Target, a Fis family transcriptional regulator from Colwelliaceae: MNKQDKKFEKELIKALTHCCEQFKPEVDGFEWLTHTLNFSNIQQSIRIICVFESNIQLSNAIDKDDLTRMSNALVDCLKQLGITIKKPTQHIIFDSEENCDASHQGNWQQRLSEQYS

Starting antibody, heavy and light variable domains: VH: EVKLVESGEGLVKPGGSLKLSCAASGFTFSLYAMSWVRQTPEKRLDWVAYIRTSGIFKYYADTVKGRFTISRDNARNTLYLQMSSLKSEDTAMYYCTRLKRFGFYLVMDVWGTGTTVTVSS VL: DIVMTQSQKFMSTSVGDRVSVTCKASQNIADNLAWYQQKSGQSPKVVIYSASTRFSGVPDRFTGSGSGTDFTLTISNVQSEDLAEYFCHQTYNNLWTFGGGTKLEIK

Folding the sequences together gives this model.
Amino acid sequence: MNKQDKKFEKELIKALTHCCEQFKPEVDGFEWLTHTLNFSNIQQSIRIICVFESNIQLSNAIDKDDLTRMSNALVDCLKQLGITIKKPTQHIIFDSEENCDASHQGNWQQRLSEQYS
Amino acid sequence: EVKLVESGEGLVKPGGSLKLSCAASGFTFSLYAMSWVRQTPEKRLDWVAYIRTSGIFKYYADTVKGRFTISRDNARNTLYLQMSSLKSEDTAMYYCTRLKRFGFYLVMDVWGTGTTVTVSS
Amino acid sequence: DIVMTQSQKFMSTSVGDRVSVTCKASQNIADNLAWYQQKSGQSPKVVIYSASTRFSGVPDRFTGSGSGTDFTLTISNVQSEDLAEYFCHQTYNNLWTFGGGTKLEIK
């Protein structure tokens, strides 16, 4: 990974961390988020995985339009970094600790590599 | 200032019960997973249990499963450990810890001062 | 359960020296390893997480290394305040375990 890629990812993490801290007190059940990307094609490869504690809380967040608000905030965040995504549903993904517990015994490193890479 | 203070210390006989509390201050308690860790007289650290933010999802070490119950009251900023069927090997200093997430890593970034449980006849 | 082994119970060193504390996992845990420091009469505190990342405020003389099953905490230029017991800890899954501890003594 070259110097330009490292600098970009540092700025990306900073921006995503800011969004994460805004979501935590406002979106019931939201716990944390992370990203995956391929530097050879950032625009098409970038994914933001937003993790909720439970599937019931995730369903409630849908009913309250919280997922739409989160998606819009993350799209704006990426746009300020020069990343324009046209179909947010392909890049902004919602998952849960409950799902990870069931399929990967809580191991997010394994789940991220198997399902979102 | 982020602070965790345990209480409920006691001397109990084998088979007895005890409830520990941990008062949290200086942070938004409901946003953090919490844990109990104990330190034996031999200075070994044993993770006991942790509980996610809502209080619904709970995880226990095999040595305490079925005997201990972790719980939380987010309105009162308090973590609990209900201990029953106590054994001499449960004798330890019990610490309350806050769990902070760094990506997919969980870290015990704040520890309380500890409270002592002694199980002897 | 994932067993974490610290084979050295005690280590002795001098101010200014370099010392390494080792920890071995019974299975591959990738980099899901933290190091905790406990000084006499105090609660433990985290010094390293994700095998090699220093926690905020930890001096750069503390370095963590390793992945998979073999992990090392290295303290360069040891100071008298580094007198403590050091524990490794894994959070690879939902069942967490600590190493048995290594007590560092300063001559």
């Amino acid at each position: 990974m070259n110097k330009q890629d490292k600098k970009f990812e540092k700025e990306l993490i900073k921006a995503l961390t800011h969004c994460c801290e805004q979501f935590k007190p406002e979106v019931d059940g939201f716990e944390w988020l992370t990203h995956t990307l391929n530097f050879s094609n950032i625009q098409q490869s970038i994914r933001i995985i937003c993790v909720f504690e439970s599937n019931i809380q995730l369903s409630n967040a849908i009913d309250k339009d919280d997922l739409t608000r989160m998606s819009n905030a993350l799209v704006d965040c990426l746009k300020q970094l020069g990343i324009t995504i046209k179909k947010p549903t392909q890049h902004i993904i919602f998952d849960s600790e409950e799902n990870c517990d069931a399929s990967h015994q809580g191991n997010w490193q394994q789940r991220l590599s198997e399902q979102y890479s | 200032e982020v602070k965790l203070v345990e209480s409920g210390e006691g001397l109990v006989k084998p088979g007895g019960s005890l409830k520990l509390s941990c008062a949290a201050s200086g942070f938004t308690f409901s946003l953090y997973a919490m844990s109990w860790v104990r330190q034996t007289p031999e200075k070994r650290l044993d993770w006991v249990a942790y509980i996610r933010t809502s209080g619904i999802f709970k995880y226990y070490a095999d040595t305490v499963k079925g005997r201990f119950t972790i719980s939380r009251d987010n309105a009162r900023n308090t973590l609990y450990l209900q201990m029953s069927s106590l054994k001499s090997e449960d004798t330890a200093m019990y610490y309350c810890t806050r769990l902070k997430r760094f990506g997919f890593y969980l870290v015990m970034d704040v520890w309380g001062t500890g409270t002592t449980v002694t199980v002897s006849s | 359960d994932i067993v974490m082994t610290q084979s050295q119970k005690f280590m002795s060193t001098s101010v200014g020296d370099r010392v390494s504390v080792t920890c071995k996992a019974s299975q591959n845990i990738a980099d899901n390893l933290a190091w905790y420091q406990q000084k006499s009469g105090q609660s433990p505190k985290v010094v390293i997480y994700s095998a090699s990342t220093r926690f905020s405020g930890v001096p750069d003389r503390f370095t963590g290394s390793g992945s998979g099953t073999d992990f090392t905490l290295t303290i360069s230029n040891v100071q008298s305040e580094d007198l403590a017991e050091y524990f490794c800890h894994q959070t690879y899954n939902n069942l967490w375990t600590f190493g048995g501890g290594t007590k560092l003594e300063i001559k």

The site combines helical target residues (K24, E97, E98, D101, W108, Q109, L112), a strand carrying E31 and W32, and loops carrying E53, S54 and N107. Much of it is acidic, and its tryptophans and leucine offer some hydrophobic surface. Numbering runs sequentially along each chain.

All structures and outcomes here come from computation, and none has been checked at the bench. Each mutant is compared with the parent, meaning the best design so far.

What does heavy R52→K do? This CDR-H2 arginine lies against target E53 and E97 and forms salt bridges with E97 and D101.

Result: Predicted binding is greatly reduced, and the antibody cannot be placed reliably. Lysine keeps the charge, but probably cannot span neighboring carboxylates as arginine's broad guanidinium group does.

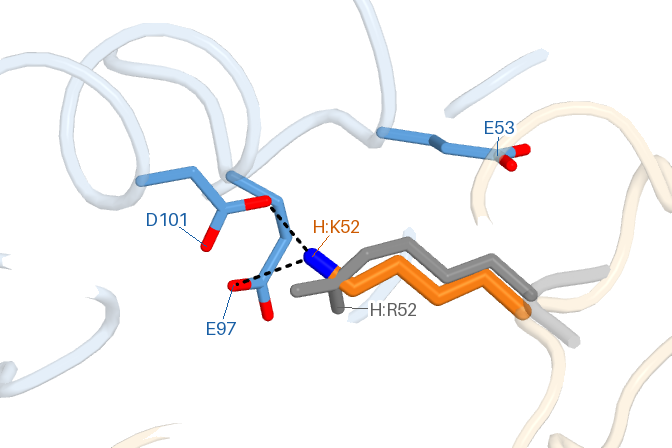
Heavy R52→K beside target E53, E97 and D101, with the old side chain gray, the new one orange and target residues blue. The close-ups each come from a single predicted structure, whose polar contacts are dashed; only those that persist from model to model count as bonds in the text.

What follows from heavy R101→M? In CDR-H3, R101 rests on target W32 and pairs with the charge of E97.

Result: The mutation is computed to be highly unfavorable, leaving no dependable model of the complex. Methionine could plausibly cover a tryptophan, so the missing positive charge is the likelier cause.

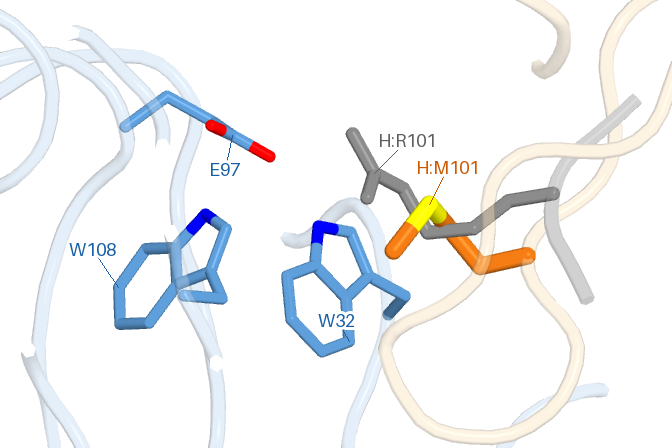
Heavy R101→M with target W32, E97 and W108.

How does light N94→W fare? This CDR-L3 asparagine hydrogen-bonds to target D101.

Result: The mutant underperforms badly in silico, and its position on the target is uncertain. A bulky indole may be hard to fit where a small amide met the aspartate.

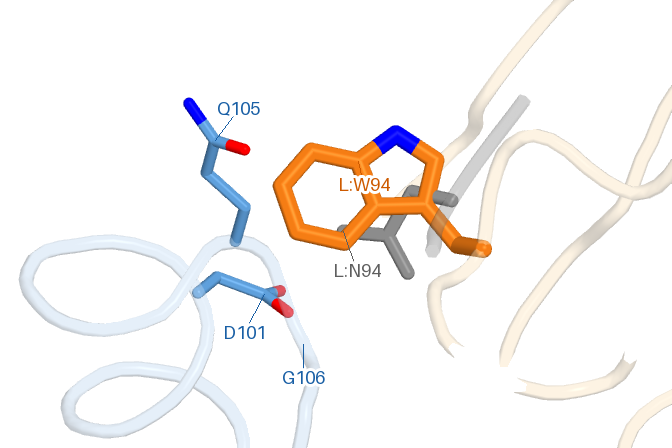
Light N94→W with target D101, Q105 and G106.

What is the effect of heavy F57→D? The CDR-H2 phenylalanine lies across target E53, S54 and E98.

Result: This mutant is predicted to bind far more weakly, and no trustworthy binding mode emerges. Aspartate presumably gives up the ring's packing while bringing negative charge close to glutamates.

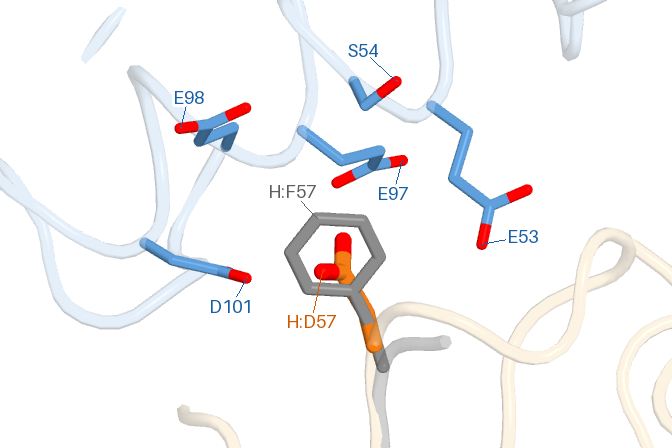
Heavy F57→D with target E53, S54, E97, E98 and D101.

What happens with heavy Y59→E? Also in CDR-H2, this tyrosine touches target D101 and hydrogen-bonds to it.

Result: Predicted binding is essentially unchanged, so the parent stays. The glutamate makes no lasting target contact, which suggests that the tyrosine's hydrogen bond is dispensable.

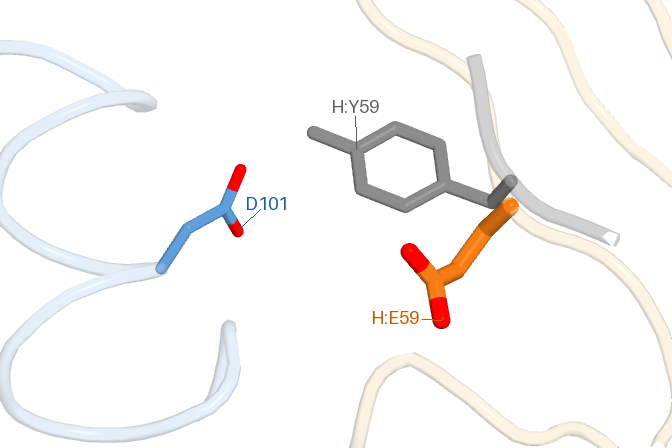
Heavy Y59→E with target D101.

How does heavy S54→N compare? This CDR-H2 serine hydrogen-bonds to target E53 through both backbone and side chain.

Result: The mutation is expected to reduce affinity sharply, and the modelled docking is unreliable. Asparagine can also donate hydrogen bonds, but its larger size may spoil the close fit around the glutamate.

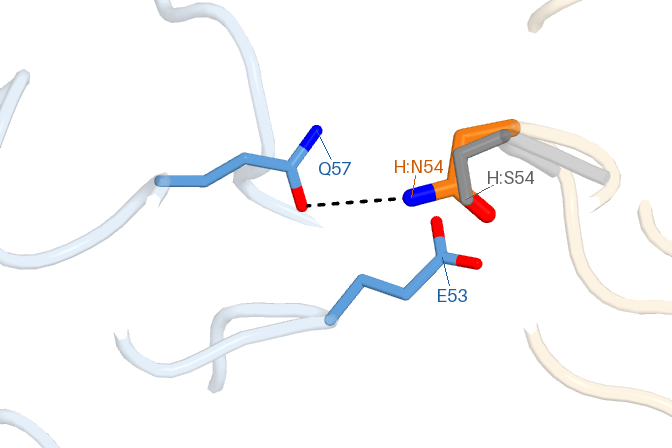
Heavy S54→N with target E53 and Q57.

What about heavy R52→H? The parent still has arginine here, touching target E53 and bridging E97 and D101.

Result: Predicted binding is reduced, again without a credible docked arrangement. Histidine is shorter and mostly neutral. Taken with the lysine mutant, this points to a need for arginine's shape as well as its charge.

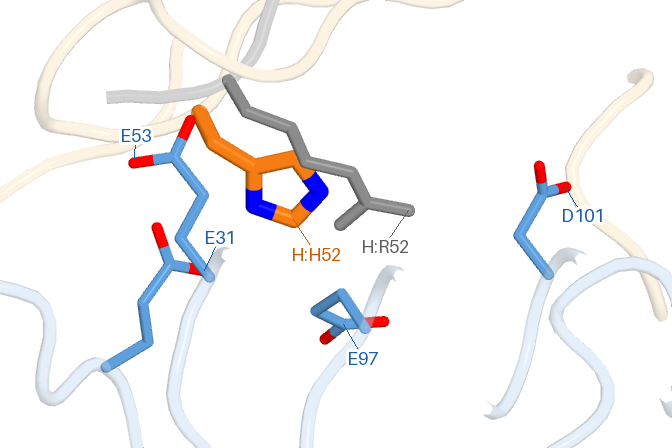
Heavy R52→H with target E31, E53, E97 and D101.

What does heavy F104→P do? This CDR-H3 phenylalanine sits against target W32, W108, Q109 and L112.

Result: The mutant is predicted to bind more tightly and becomes the parent. Proline keeps only the L112 contact in this model, so contacts do not explain the gain. Its ring may hold the loop in a suitable shape.

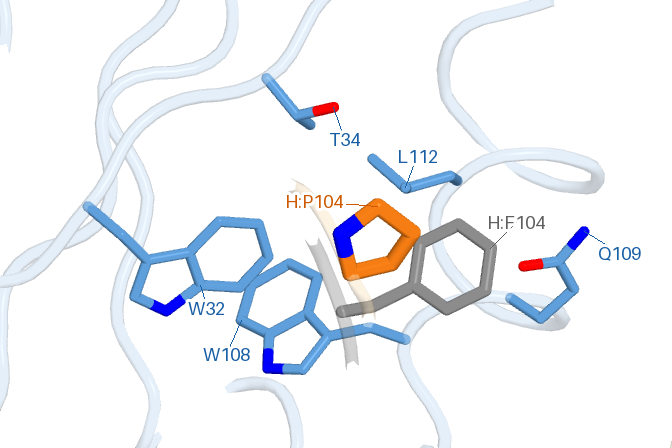
Heavy F104→P with target W32, T34, W108, Q109 and L112.

How does light N94→S fare? In the new parent, the asparagine still hydrogen-bonds to target D101.

Result: The change is computed to be unfavorable and is dropped. Serine makes a backbone-to-backbone hydrogen bond with target Q105 but loses D101. With both a larger and a smaller replacement doing worse, asparagine seems to have the reach and polarity this spot needs.

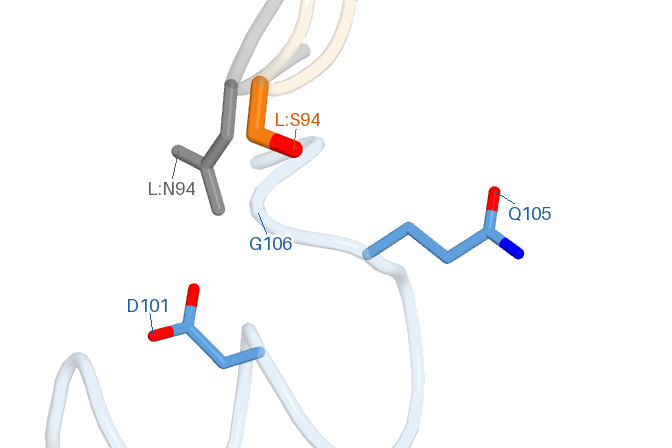
Light N94→S with target D101, Q105 and G106.

What comes of light N32→T? This CDR-L1 asparagine hydrogen-bonded to target Q109 at the start, but only grazes it in the parent.

Result: Predicted binding is improved, and T32 joins heavy P104 in the parent. Threonine packs against Q109, and heavy Y105 gains a hydrogen bond to that same glutamine. The compact, branched side chain may let Q109 settle between the chains.

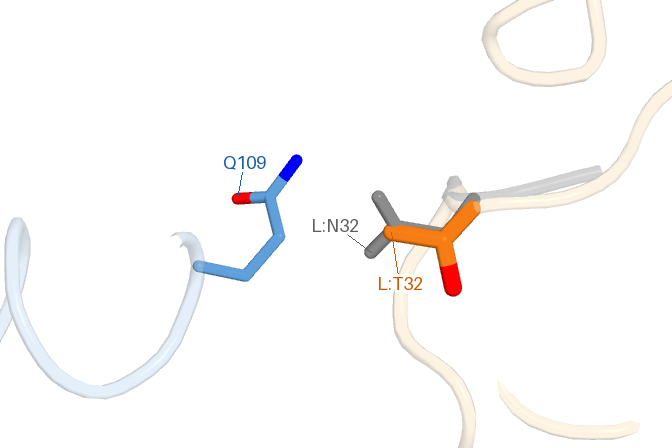
Light N32→T with target Q109.

What happens with heavy R101→K? The arginine still leans on target W32 and forms its salt bridge with E97.

Result: Predicted binding holds steady, and the parent is retained. Lysine preserves both interactions, although heavy T53 stops packing against target E31. Set beside methionine, this suggests that a long, positive side chain is what counts here.

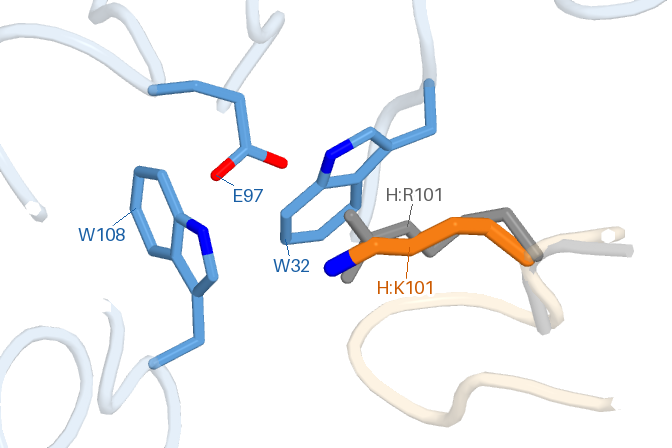
Heavy R101→K with target W32, E97 and W108.

What is the effect of light Y92→N? This CDR-L3 tyrosine lies against target N107 and hydrogen-bonds to it.

Result: The mutation is expected to enhance affinity and is carried forward. Asparagine keeps a hydrogen bond to N107 without the ring's packing, and light A30 now touches target Q109. Removing bulk may allow CDR-L1 to move closer.

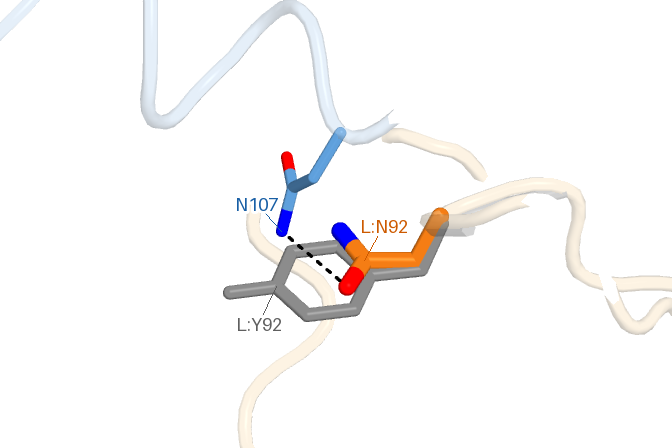
Light Y92→N with target N107.

How does heavy R101→K behave now that the parent carries light N92? The arginine's partners remain target W32 and E97.

Result: Mutant and parent perform about equally in silico, and arginine stays. Lysine again maintains the packing and the salt bridge, supporting the idea that either basic residue serves.

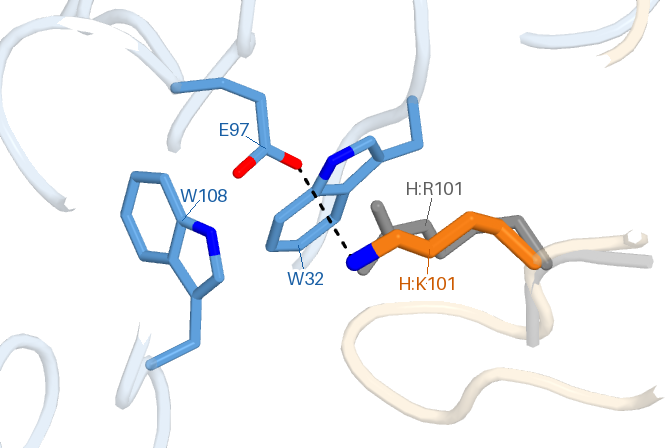
Heavy R101→K, in the light N92 background, with target W32, E97 and W108.

What does heavy L31→V do? This CDR-H1 leucine just brushes target K24.

Result: The mutant is predicted to bind more weakly and is set aside. Valine has no steady contact with the target, and light N94 loses a hydrogen bond to the backbone of target Q105. The shorter side chain may shift how the whole antibody sits, though the link is unclear.

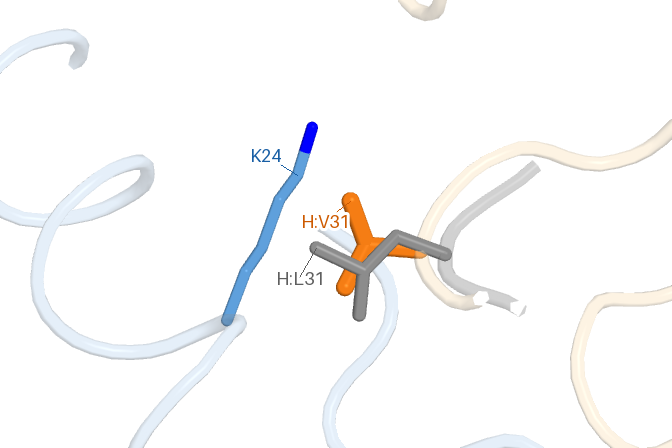
Heavy L31→V with target K24.

What follows from heavy I56→V? This CDR-H2 isoleucine has no persistent contact with the target.

Result: The mutation is computed to be roughly neutral and is not adopted. Valine also stays clear of the target, so trimming a methyl group here probably matters little.

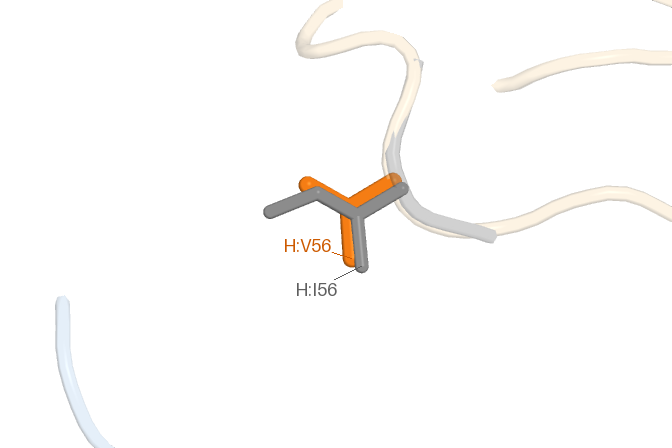
Heavy I56→V, with no target residue near enough to be drawn.

How does heavy Y105→S compare? In the current parent, this CDR-H3 tyrosine only skims target Q109.

Result: Predicted binding is about the same, and the tyrosine stays. Serine makes no stable target contact. Heavy P104 trades target W32 for W108 and Q109, while light T32 loses its packing on Q109. These gains and losses may cancel out.

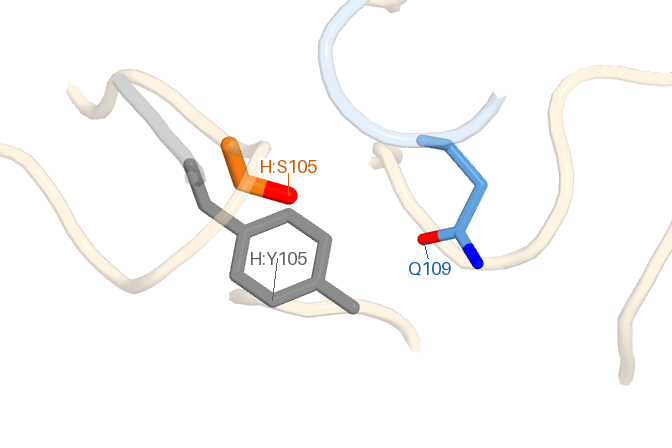
Heavy Y105→S with target Q109.

The best design carries heavy F104→P, light N32→T and light Y92→N. It far outperforms the starting antibody in silico, and its interface is modelled with confidence.

Final sequences: VH: EVKLVESGEGLVKPGGSLKLSCAASGFTFSLYAMSWVRQTPEKRLDWVAYIRTSGIFKYYADTVKGRFTISRDNARNTLYLQMSSLKSEDTAMYYCTRLKRFGPYLVMDVWGTGTTVTVSS VL: DIVMTQSQKFMSTSVGDRVSVTCKASQNIADTLAWYQQKSGQSPKVVIYSASTRFSGVPDRFTGSGSGTDFTLTISNVQSEDLAEYFCHQTNNNLWTFGGGTKLEIK

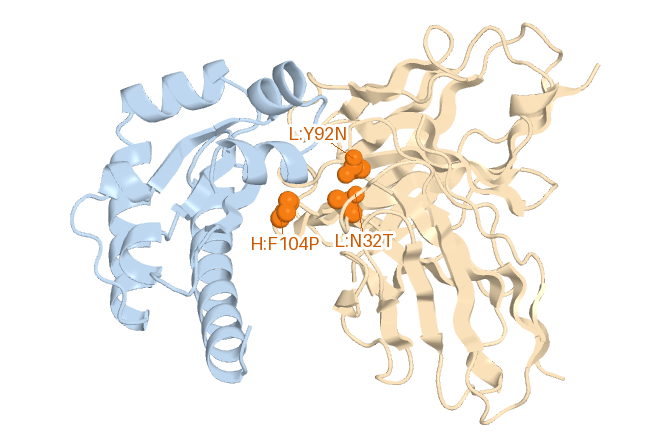
The final complex, with the target pale blue, the antibody pale orange and side chains that differ from the start as orange spheres.

For this target, the predictions favor positive charge against E97 and D101: arginine specifically at heavy 52, and arginine or lysine at heavy 101, which also covers target W32. Around target E53, they favor a small hydrogen-bonding serine at heavy 54 and the phenylalanine ring at heavy 57. Light 94 does best as asparagine, reaching target D101 and the Q105 backbone, and heavy 31 does better as leucine than as valine.

Elsewhere, compact side chains are preferred: proline at heavy 104 against target W32 and L112, threonine at light 32 against Q109, and asparagine at light 92 bonding to N107. Heavy 56, 59 and 105 tolerate the substitutions tried. The models argue against replacing heavy R52, removing the charge at heavy 101, putting an acid at heavy 57, enlarging heavy 54, or making light 94 much bulkier or shorter.